# Fitting a nanobody to the helices of a DinB-like protein

An asparagine stood out on the helical face of this target, a DinB-like domain-containing protein from Propionibacteriaceae. Its amide can both donate and accept hydrogen bonds, and the starting nanobody gathered its CDR2 loop around it. All structures and binding outcomes here came from computer prediction, not measurement.

Target sequence: MIPHLELIADGFNRLATELPTLLEGLTTEQLMWQPSPTANHIAWLAWHIARDEDAQMAVITHRTEVYLDGWVERFALPYEPTEMGYGQTIEQVRAFTPPTVELLVDHYLAVAARTSEILSSLSTGDLISIIDDPYRVTVATRLVSILNDGHQHLGQVAYLRGLLG

Starting nanobody: QVQLQESGGGLVQAGGSLRLSCAASRSALYLYEVNWYRQPPGMQRELVATINVIGFTKYADSVKGRFTISRDRARNTVYLQMNSLKPEDTGVYYCNAQKIMSLLLNVDDYWGQGTQVTVSS

In silico complex, binder last:
């Protein structure tokens, strides 16, 4: 794997380490807890991290999302299967089907395994190629955007975990 | 607190194989970067192999192509498959598990007690 991808892979490795660790020991009630009426809860944040990574990697590779292979049914969310949380109302967030930590962790680790596979297959030429979508950014730029989204939301999970005491 | 236990060491003839296991109690080992170190007689510990959380591996040049590190999440165990063993592979093999939680300003670093590997010519 080339050095540029090793740096990116380190970022995803940290996400795959920290998210499941932050979820350890939480009850479903704690996962669904909102610190205020307009705040997201840990369950939604963890799901969103996984969904964004999955959906954005699928765009890069033109592969079917991990989520569409049995996870839609397991989560049983009142959302369209293609949703990843962007732009959802707080009512939609509140309507999240209460999950277990096991479900959230197993889902994210399945997504992280796909990400690891994809990163192992990318070349230098792939990194500079332009993604054929409305944003027209390089694969490298998109990978950074995925990491940025994941770690920003991971920080929110960590903050909520701290409030739960 | 994580407790690591190595097993699978022993005496083996040059050219033979051994599989070392590193099992953890009370913690999910798949959330850790796991390293195998070895300490040859009269020498300092040296890194042999690494597997990180997302499954990427690294090997010391001296073992590359002969040793394979792997993870079994269901058994909460990390393995080191050692093939084509040489007398210079002799030493005490240690399992090390590390986890850096930068968001919590926390670093976990746990070591096992080691297992002896002796390769006779």
């Amino acid at each position: 794997m080339i050095p540029h991808l090793e740096l990116i892979a380190d970022g995803f490795n940290r996400l795959a380490t920290e998210l499941p660790t932050l979820l350890e020991g939480l009850t479903t009630e704690q996962l669904m807890w909102q610190p205020s009426p307009t705040a997201n809860h840990i369950a939604w944040l963890a799901w969103h991290i996984a969904r964004d990574e999955d959906a954005q990697m699928a765009v890069i590779t033109h592969r079917t999302e991990v989520y569409l292979d049995g996870w839609v049914e397991r989560f049983a969310l009142p959302y369209e299967p293609t949703e990843m949380g962007y732009g959802q109302t707080i009512e939609q967030v509140r309507a999240f089907t209460p999950p277990t930590v096991e479900l959230l962790v197993d889902h994210y680790l399945a997504v992280a395994a796909r990400t690891s596979e994809i990163l192992s297959s990318l070349s230098t030429g792939d990194l500079i190629s332009i993604i054929d979508d409305p944003y027209r950014v390089t694969v490298a730029t998109r990978l950074v955007s995925i990491l940025n989204d994941g770690h920003q939301h991971l920080g929110q999970v960590a903050y909520l975990r701290g409030l739960l005491g | 607190q994580v407790q690591l236990q190595e097993s699978g060491g022993g005496l083996v003839q040059a050219g033979g194989s051994l599989r070392l296991s590193c099992a953890a109690s009370r913690s999910a080992l798949y959330l850790y970067e796991v390293n195998w170190y070895r300490q040859p007689p009269g020498m300092q510990r040296e890194l042999v192999a690494t597997i990180n959380v997302i499954g990427f591996t690294k090997y010391a040049d001296s073992v590359k192509g002969r040793f394979t590190i792997s993870r079994d999440r269901a058994r909460n165990t990390v393995y080191l498959q050692m093939n084509s063993l040489k007398p210079e592979d002799t030493g005490v093999y240690y399992c090390n598990a590390q986890k850096i939680m930068s968001l919590l300003l926390n670093v976990d670093d746990y070591w096992g007690q080691g297992t002896q590997v002796t390769v006779s010519s």

Numbering runs sequentially along each chain, with no antibody scheme. The asparagine was target Asn13, and nearby the binder's CDR3 lay across target Glu18, Thr21 and Leu22. In each round, a script made replacements in the best design so far, the incumbent.

## Round 1: M101S

Binder Met101, in CDR3, rested against target Glu18, Thr21 and Leu22. Should M101S be adopted, the prediction ran, the target would be held more tightly, so this became the incumbent.

Ser101 hydrogen-bonded to Glu18, as did the backbone of binder Ser102. Binder Leu103 reached Leu22, though binder Lys99 lost its bond to Thr21. A small polar side chain probably let the loop settle around the glutamate.

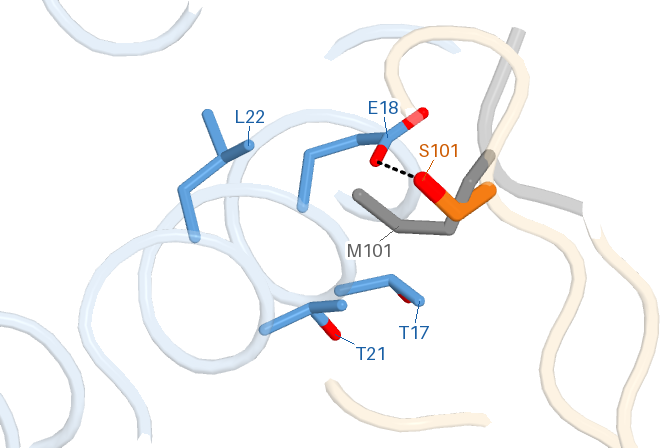
M101S beside target Thr17, Glu18, Thr21 and Leu22, with the old side chain gray, the new one orange and target residues blue. Each close-up shows one of several predicted models, with close polar atoms joined by dashes; only those that persist from model to model count as bonds in the text.

## Round 2: A28D/S102E/L104K

In the binder, Ala28 had no steady partner, Ser102 bonded to target Glu18, and Leu104 touched target Leu22. With these replacements made, predicted binding went down, and the incumbent stayed.

Asp28 found no partner either. Glu102 formed a salt bridge with target Arg14 but sat near Glu18, while Lys104 bonded to the backbone of target Thr21 but approached target Arg161. Repulsion between like charges may have outweighed the gains.

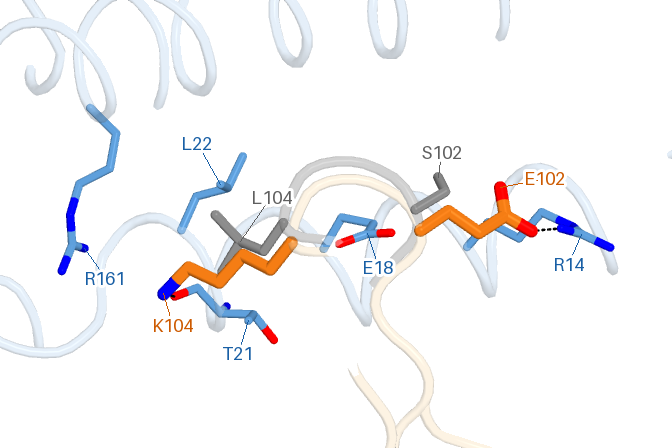
L104K and S102E with target Arg14, Glu18, Thr21, Leu22 and Arg161.

## Round 3: L103I

Consider L103I, at a CDR3 leucine that nestled among target Glu18, Leu22, Leu154 and Ala158. Computed affinity was neither clearly raised nor lowered, and leucine remained.

Isoleucine kept those neighbours but lost the backbone hydrogen bond to Glu18. This largely nonpolar patch seemed to accept either shape.

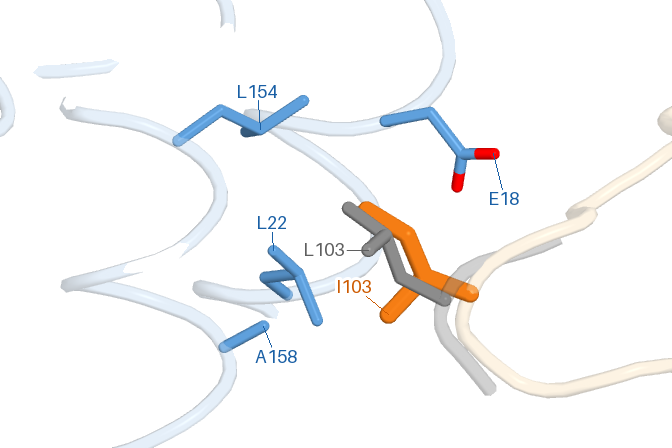
L103I among target Glu18, Leu22, Leu154 and Ala158.

## Round 4: S101Y

S101Y replaced the CDR3 serine that bonded to target Glu18. Were it adopted, the target was expected to be held far more weakly, so serine stayed.

The nanobody could no longer be placed reliably. A rigid aromatic ring may have been too bulky for a space that had accepted serine and flexible methionine.

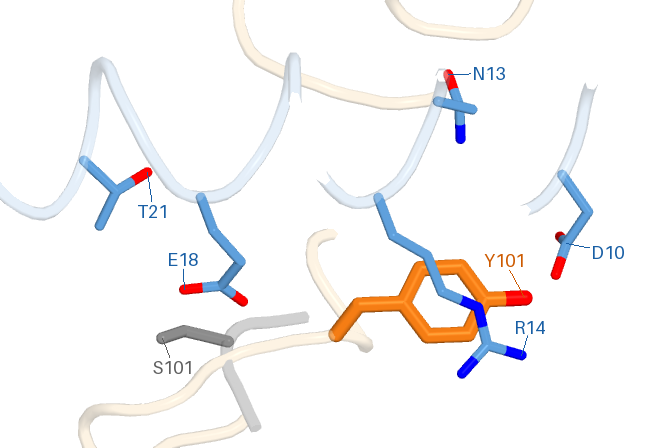
S101Y with target Asn13, Arg14, Glu18 and Thr21.

## Round 5: Y30V/N52S/F56I

Binder Tyr30 touched target Leu109, binder Asn52 met target Asn13, and binder Phe56 covered target Met1, Ala9, Ser116 and Leu119. When all three were replaced, modelled binding fell, and the set was dropped.

Val30 still reached Leu109 and Ser52 hydrogen-bonded to Asn13, but Ile56 retained only Met1. Losing the broad ring was a plausible cause, though it was not tested alone.

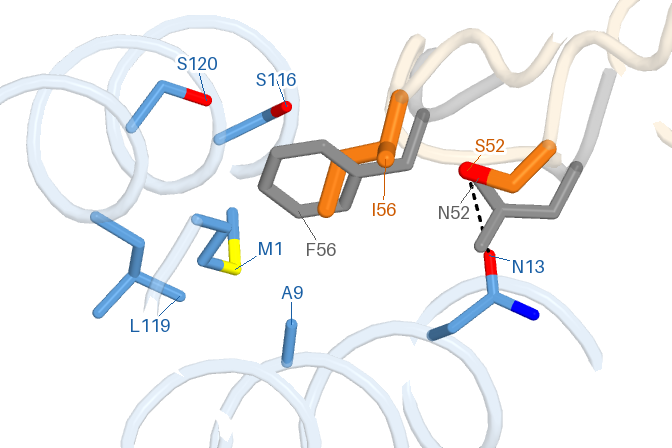
F56I and N52S with target Met1, Ala9, Asn13, Ser116 and Leu119.

## Round 6: L104K

Take L104K by itself, at the CDR3 leucine lying against target Leu22. Relative to the incumbent, predicted affinity was lowered, and the replacement was set aside.

Lysine touched target Thr21 and Leu22, but brought its positive charge close to target Arg161, which probably accounted for the cost.

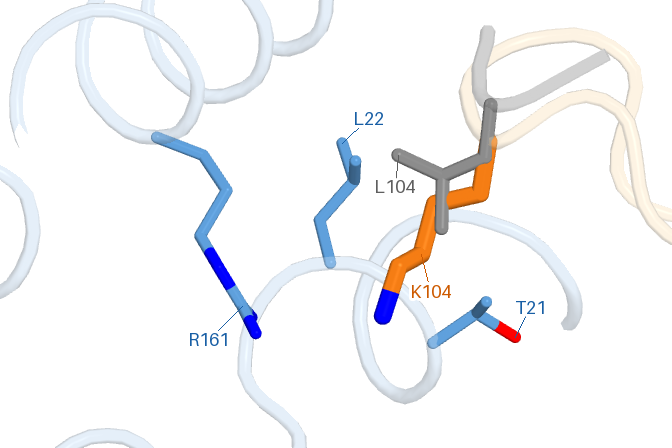
L104K with target Thr21, Leu22 and Arg161.

## Round 7: N52F/I54Y/F56E

In CDR2, Asn52 met target Asn13, Ile54 fitted among target Ala9, Phe12, Asn13 and Ser116, and Phe56 covered the adjoining patch. Should these replacements be adopted, the computed hold on the target would be far weaker. The incumbent stood.

No dependable binding arrangement emerged. Crowding by the new rings, or a charge on a mostly nonpolar surface, could have been responsible.

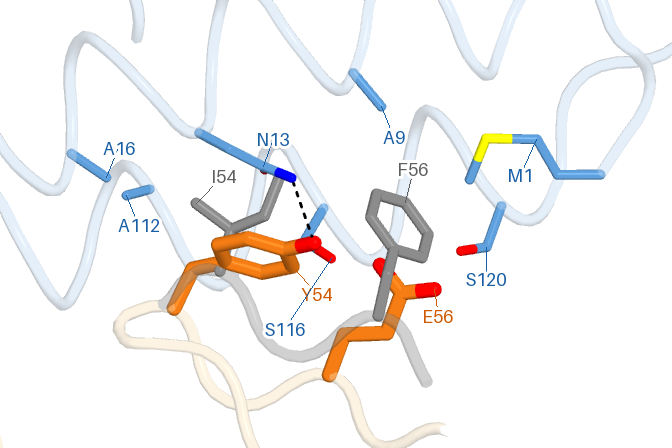
I54Y and F56E with target Met1, Ala9, Asn13, Ala112 and Ser116.

## Round 8: I100P

Binder Ile100, in CDR3, only grazed target Thr17 and Glu18. With proline there, predicted binding dropped sharply, and isoleucine was kept.

The model gave no trustworthy placement. Proline restricts the backbone and lacks an amide hydrogen, so it may have distorted the loop leading to Glu18.

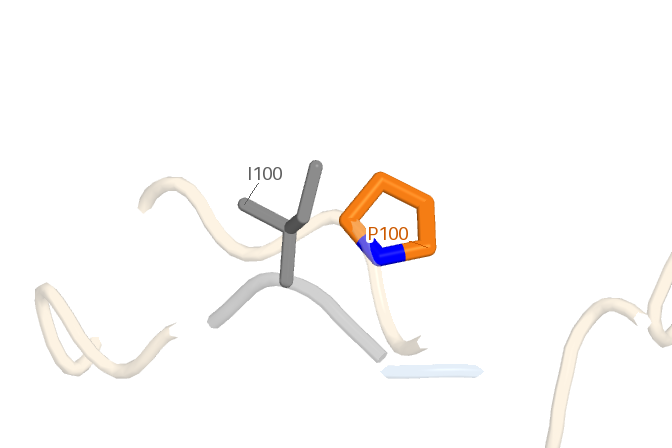
I100P, with no target residue near enough to be drawn.

## Round 9: E33D/N52Y/V53I/L104K

Consider replacements across all three binder loops. Glu33 had no steady contact, Asn52 touched target Asn13, Val53 met target Asn13 and Ala16, and Leu104 lay on target Leu22. Modelled affinity was raised, and all four entered the incumbent.

Asp33 hydrogen-bonded to Asn13, Tyr52 leaned against it, and Ile53 extended to target Thr17. Binder Ile54 gained target Ala112, while binder Phe56 traded packing against target Ser116 for a backbone hydrogen bond. Lys104, unfavorable alone, still sat near target Arg161. A closer fit around Asn13 probably paid for it, though no single replacement could be credited.

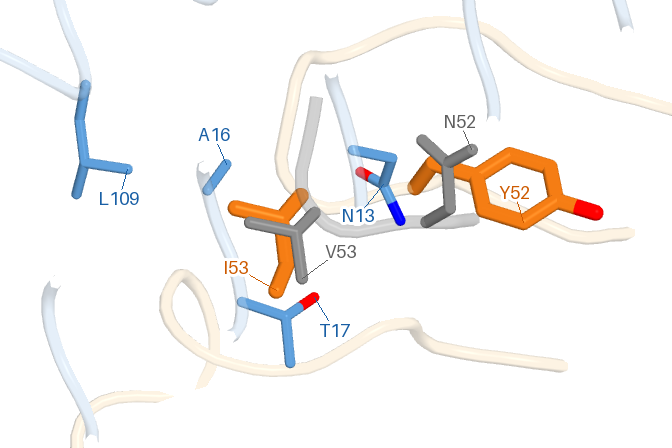
V53I and N52Y with target Asn13, Ala16, Thr17 and Leu109.

## Round 10: I54Y

Binder Ile54 sat among target Ala9, Phe12, Asn13, Ala112 and Ser116, its backbone bonded to Asn13 and Ser116. Were I54Y adopted, the target would be held far more weakly, according to the prediction. Isoleucine stayed.

Tyrosine lost Phe12, Ala112 and the bond to Ser116, and binder Phe56 came off Ala9. The hollow between the helices appeared too small for the ring, which may also help explain round 7.

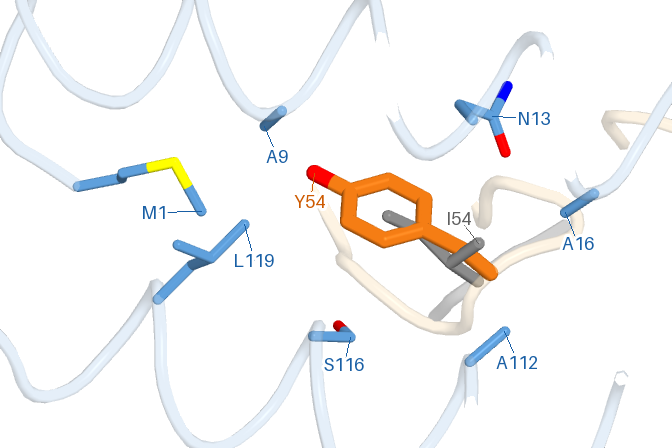
I54Y with target Ala9, Asn13, Ala112 and Ser116.

## Round 11: N106G

Binder Asn106, in CDR3, made no lasting contact with the target. When it became glycine, computed binding stayed about where it was, and the incumbent was retained.

Glycine found no partner either, suggesting that this side chain mattered little to the interface.

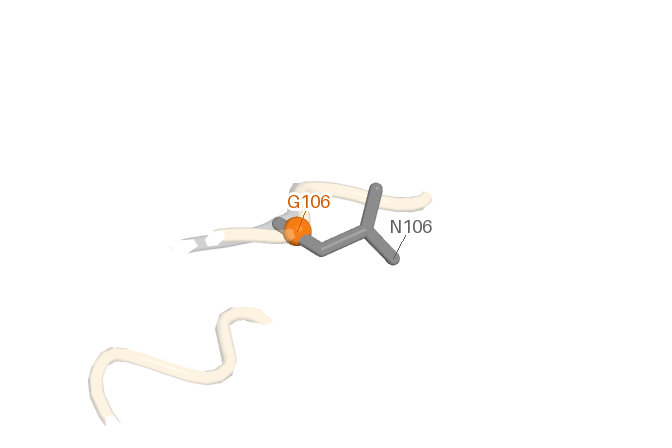
N106G, with no target residue within drawing range.

## Round 12: D33S/Y52D/G55V/S102T

Binder Asp33 and Tyr52 engaged target Asn13, binder Gly55 brushed target Ser116, and binder Ser102 bonded to target Glu18. Taken together, these replacements greatly lowered predicted affinity and were discarded.

The complex was too uncertain for contacts to explain the loss. Disturbing the surroundings of both Asn13 and Glu18 may have been too much.

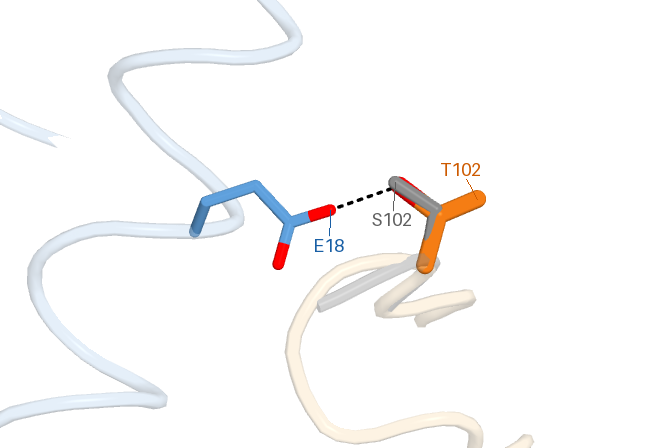
S102T beside target Glu18.

## Round 13: K99R/L105G/N106G

In CDR3, Lys99 skimmed target Thr17 and Thr21, while Leu105 and Asn106 had no steady partners. Should this set be adopted, the target was predicted to be held more tightly. It became the incumbent.

Arg99 formed a salt bridge with target Glu24, and neither glycine engaged the target. The new charge pair was the likeliest reason, since N106G alone had changed little, but added flexibility from L105G could have contributed.

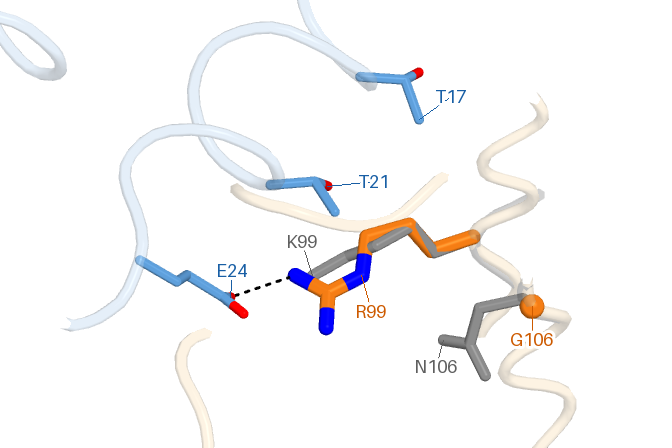
K99R and N106G with target Thr17, Thr21 and Glu24.

## Round 14: Y52N/S102E/L103I/K104L

Binder Tyr52 rested on target Asn13, binder Ser102 and Leu103 bonded to target Glu18, and binder Lys104 touched target Thr21. With all four replaced, modelled binding went down, and none was kept.

Asn52 hydrogen-bonded to Asn13, Ile103 preserved leucine's contacts, and Leu104 returned to target Leu22. Glu102 paired with target Arg14 but lacked serine's side-chain bond to Glu18, and binder Phe56 lost its bond to target Ser116. Those losses may have outweighed removing the charge near target Arg161.

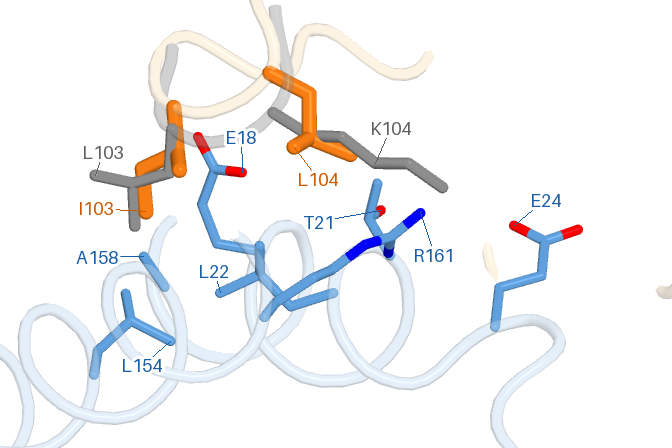
L103I and K104L with target Glu18, Thr21, Leu22, Leu154 and Arg161.

## Round 15: A28N/F56G/S102E/L103I

Consider a set that altered binder Ala28, which had no steady partner, Phe56, which covered target Met1 and Ala9, and Ser102 and Leu103, which held target Glu18. Computed affinity was lowered, leaving the incumbent in place.

Asn28 stayed unengaged and Ile103 matched leucine's contacts. Gly56 kept the backbone bond to target Ser116 but lost the ring's packing, while Glu102 again traded a bond to Glu18 for target Arg14. Either loss could have explained the decline.

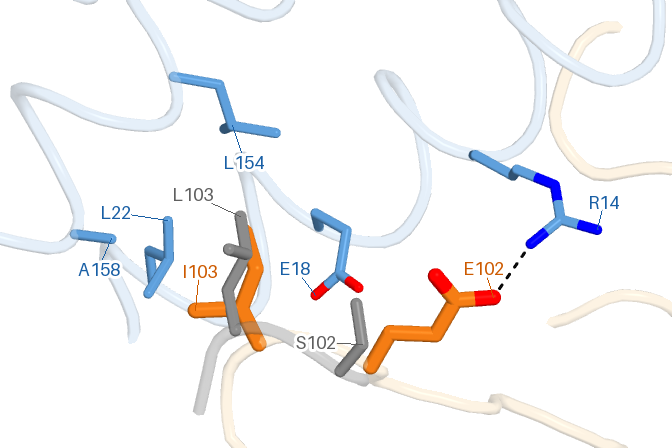
L103I and S102E with target Arg14, Glu18, Leu22, Leu154 and Ala158.

## Round 16: I54V/F56M/L103K

Binder Ile54 and Phe56 covered the patch around target Ala9, and binder Leu103 the one around target Leu154. Were these replacements adopted, the expected grip on the target would be much weaker. They were rejected.

Val54 retained only target Ala112 and Ser116, Met56 made just glancing contact, and Lys103 lost leucine's packing and lay near target Arg161. Neighbouring hydrogen bonds to target Asn13 and Glu18 vanished too, suggesting that nonpolar packing had held the loops in position to form them.

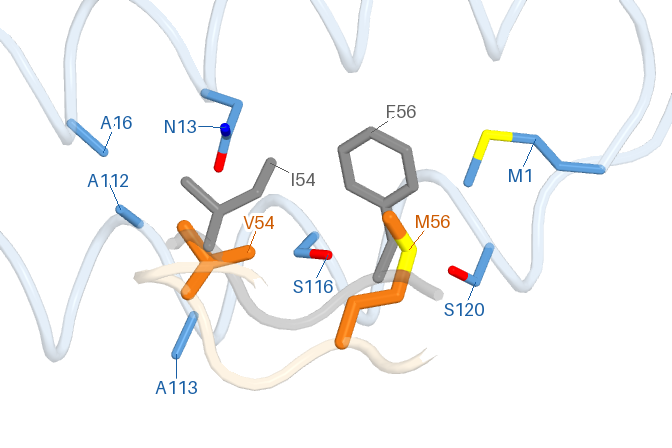
I54V and F56M with target Met1, Asn13, Ala112 and Ser116.

## Round 17: L31P

Binder Leu31, in CDR1, leaned on target Pro20. Once it was replaced with proline, predicted binding fell, so leucine remained.

Pro31 made no steady contact. Its compact ring probably could not span the gap that leucine had bridged.

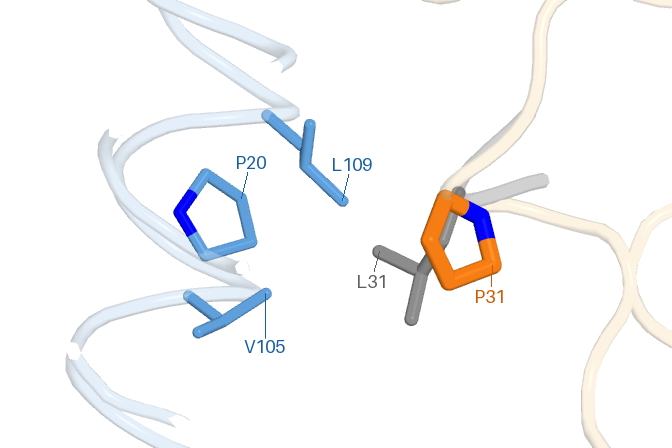
L31P with target Pro20, Val105 and Leu109.

## Round 18: L31W/Y52D/S101T/K104A

Take binder Leu31, Tyr52, Ser101 and Lys104, which met target Pro20, Asn13, Glu18 and Thr21 respectively. Replacing them left modelled affinity far below that of the incumbent, which stayed.

Without a reliable complex, the cause remained open. Y52D had also appeared in round 12, making it a suspect, but it was never tried alone.

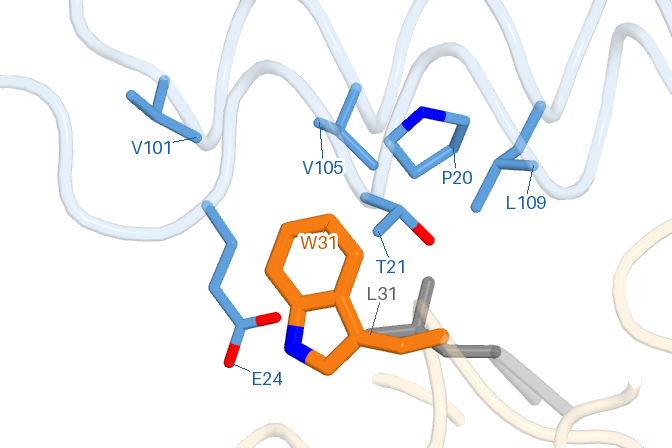
L31W with target Pro20, Thr21, Glu24, Val105 and Leu109.

## The resulting nanobody

The best design overall came from round 13 and carried E33D/N52Y/V53I/K99R/M101S/L104K/L105G/N106G. It was predicted to bind far better than the start, with a confidently modelled interface.

Final sequence: QVQLQESGGGLVQAGGSLRLSCAASRSALYLYDVNWYRQPPGMQRELVATIYIIGFTKYADSVKGRFTISRDRARNTVYLQMNSLKPEDTGVYYCNAQRISSLKGGVDDYWGQGTQVTVSS

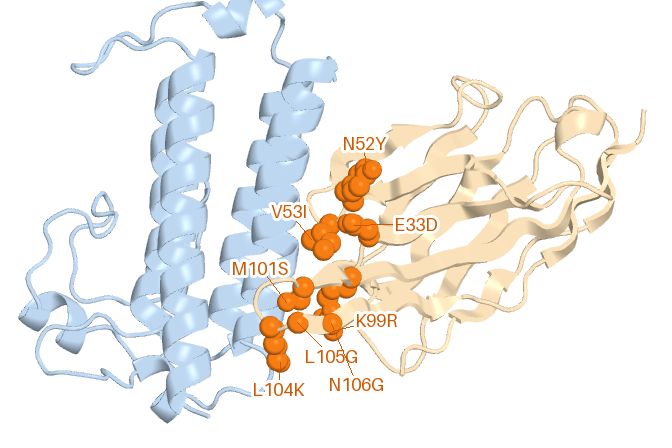
The whole final complex, with the target pale blue, the binder pale orange and side chains that differ from the start as orange spheres.

## What this target wants from a binder

The predictions favored hydrogen bonds to target Asn13 and Glu18, each supported by nonpolar packing. Around Asn13, that meant binder Asp33, Tyr52 and Ile53 as a group, a snug aliphatic side chain at 54, and a broad ring at 56. Around Glu18, it meant small hydrogen-bonding serines at binder positions 101 and 102, with leucine or isoleucine at 103.

At the rim, the favored design placed binder Tyr30 on target Leu109 and binder Leu31 on target Pro20. Its Lys58, Arg73 and Arg99 formed salt bridges with target Glu6, Asp106 and Glu24 respectively.

The predictions disfavored tyrosine at binder positions 54 and 101 and proline at 31 and 100. Every combination that removed Phe56 or introduced Glu102 or Asp52 also fared worse. Positive charge near target Arg161 looked best avoided: binder Lys104 reached the final design as part of a favorable set, yet lowered predicted affinity on its own.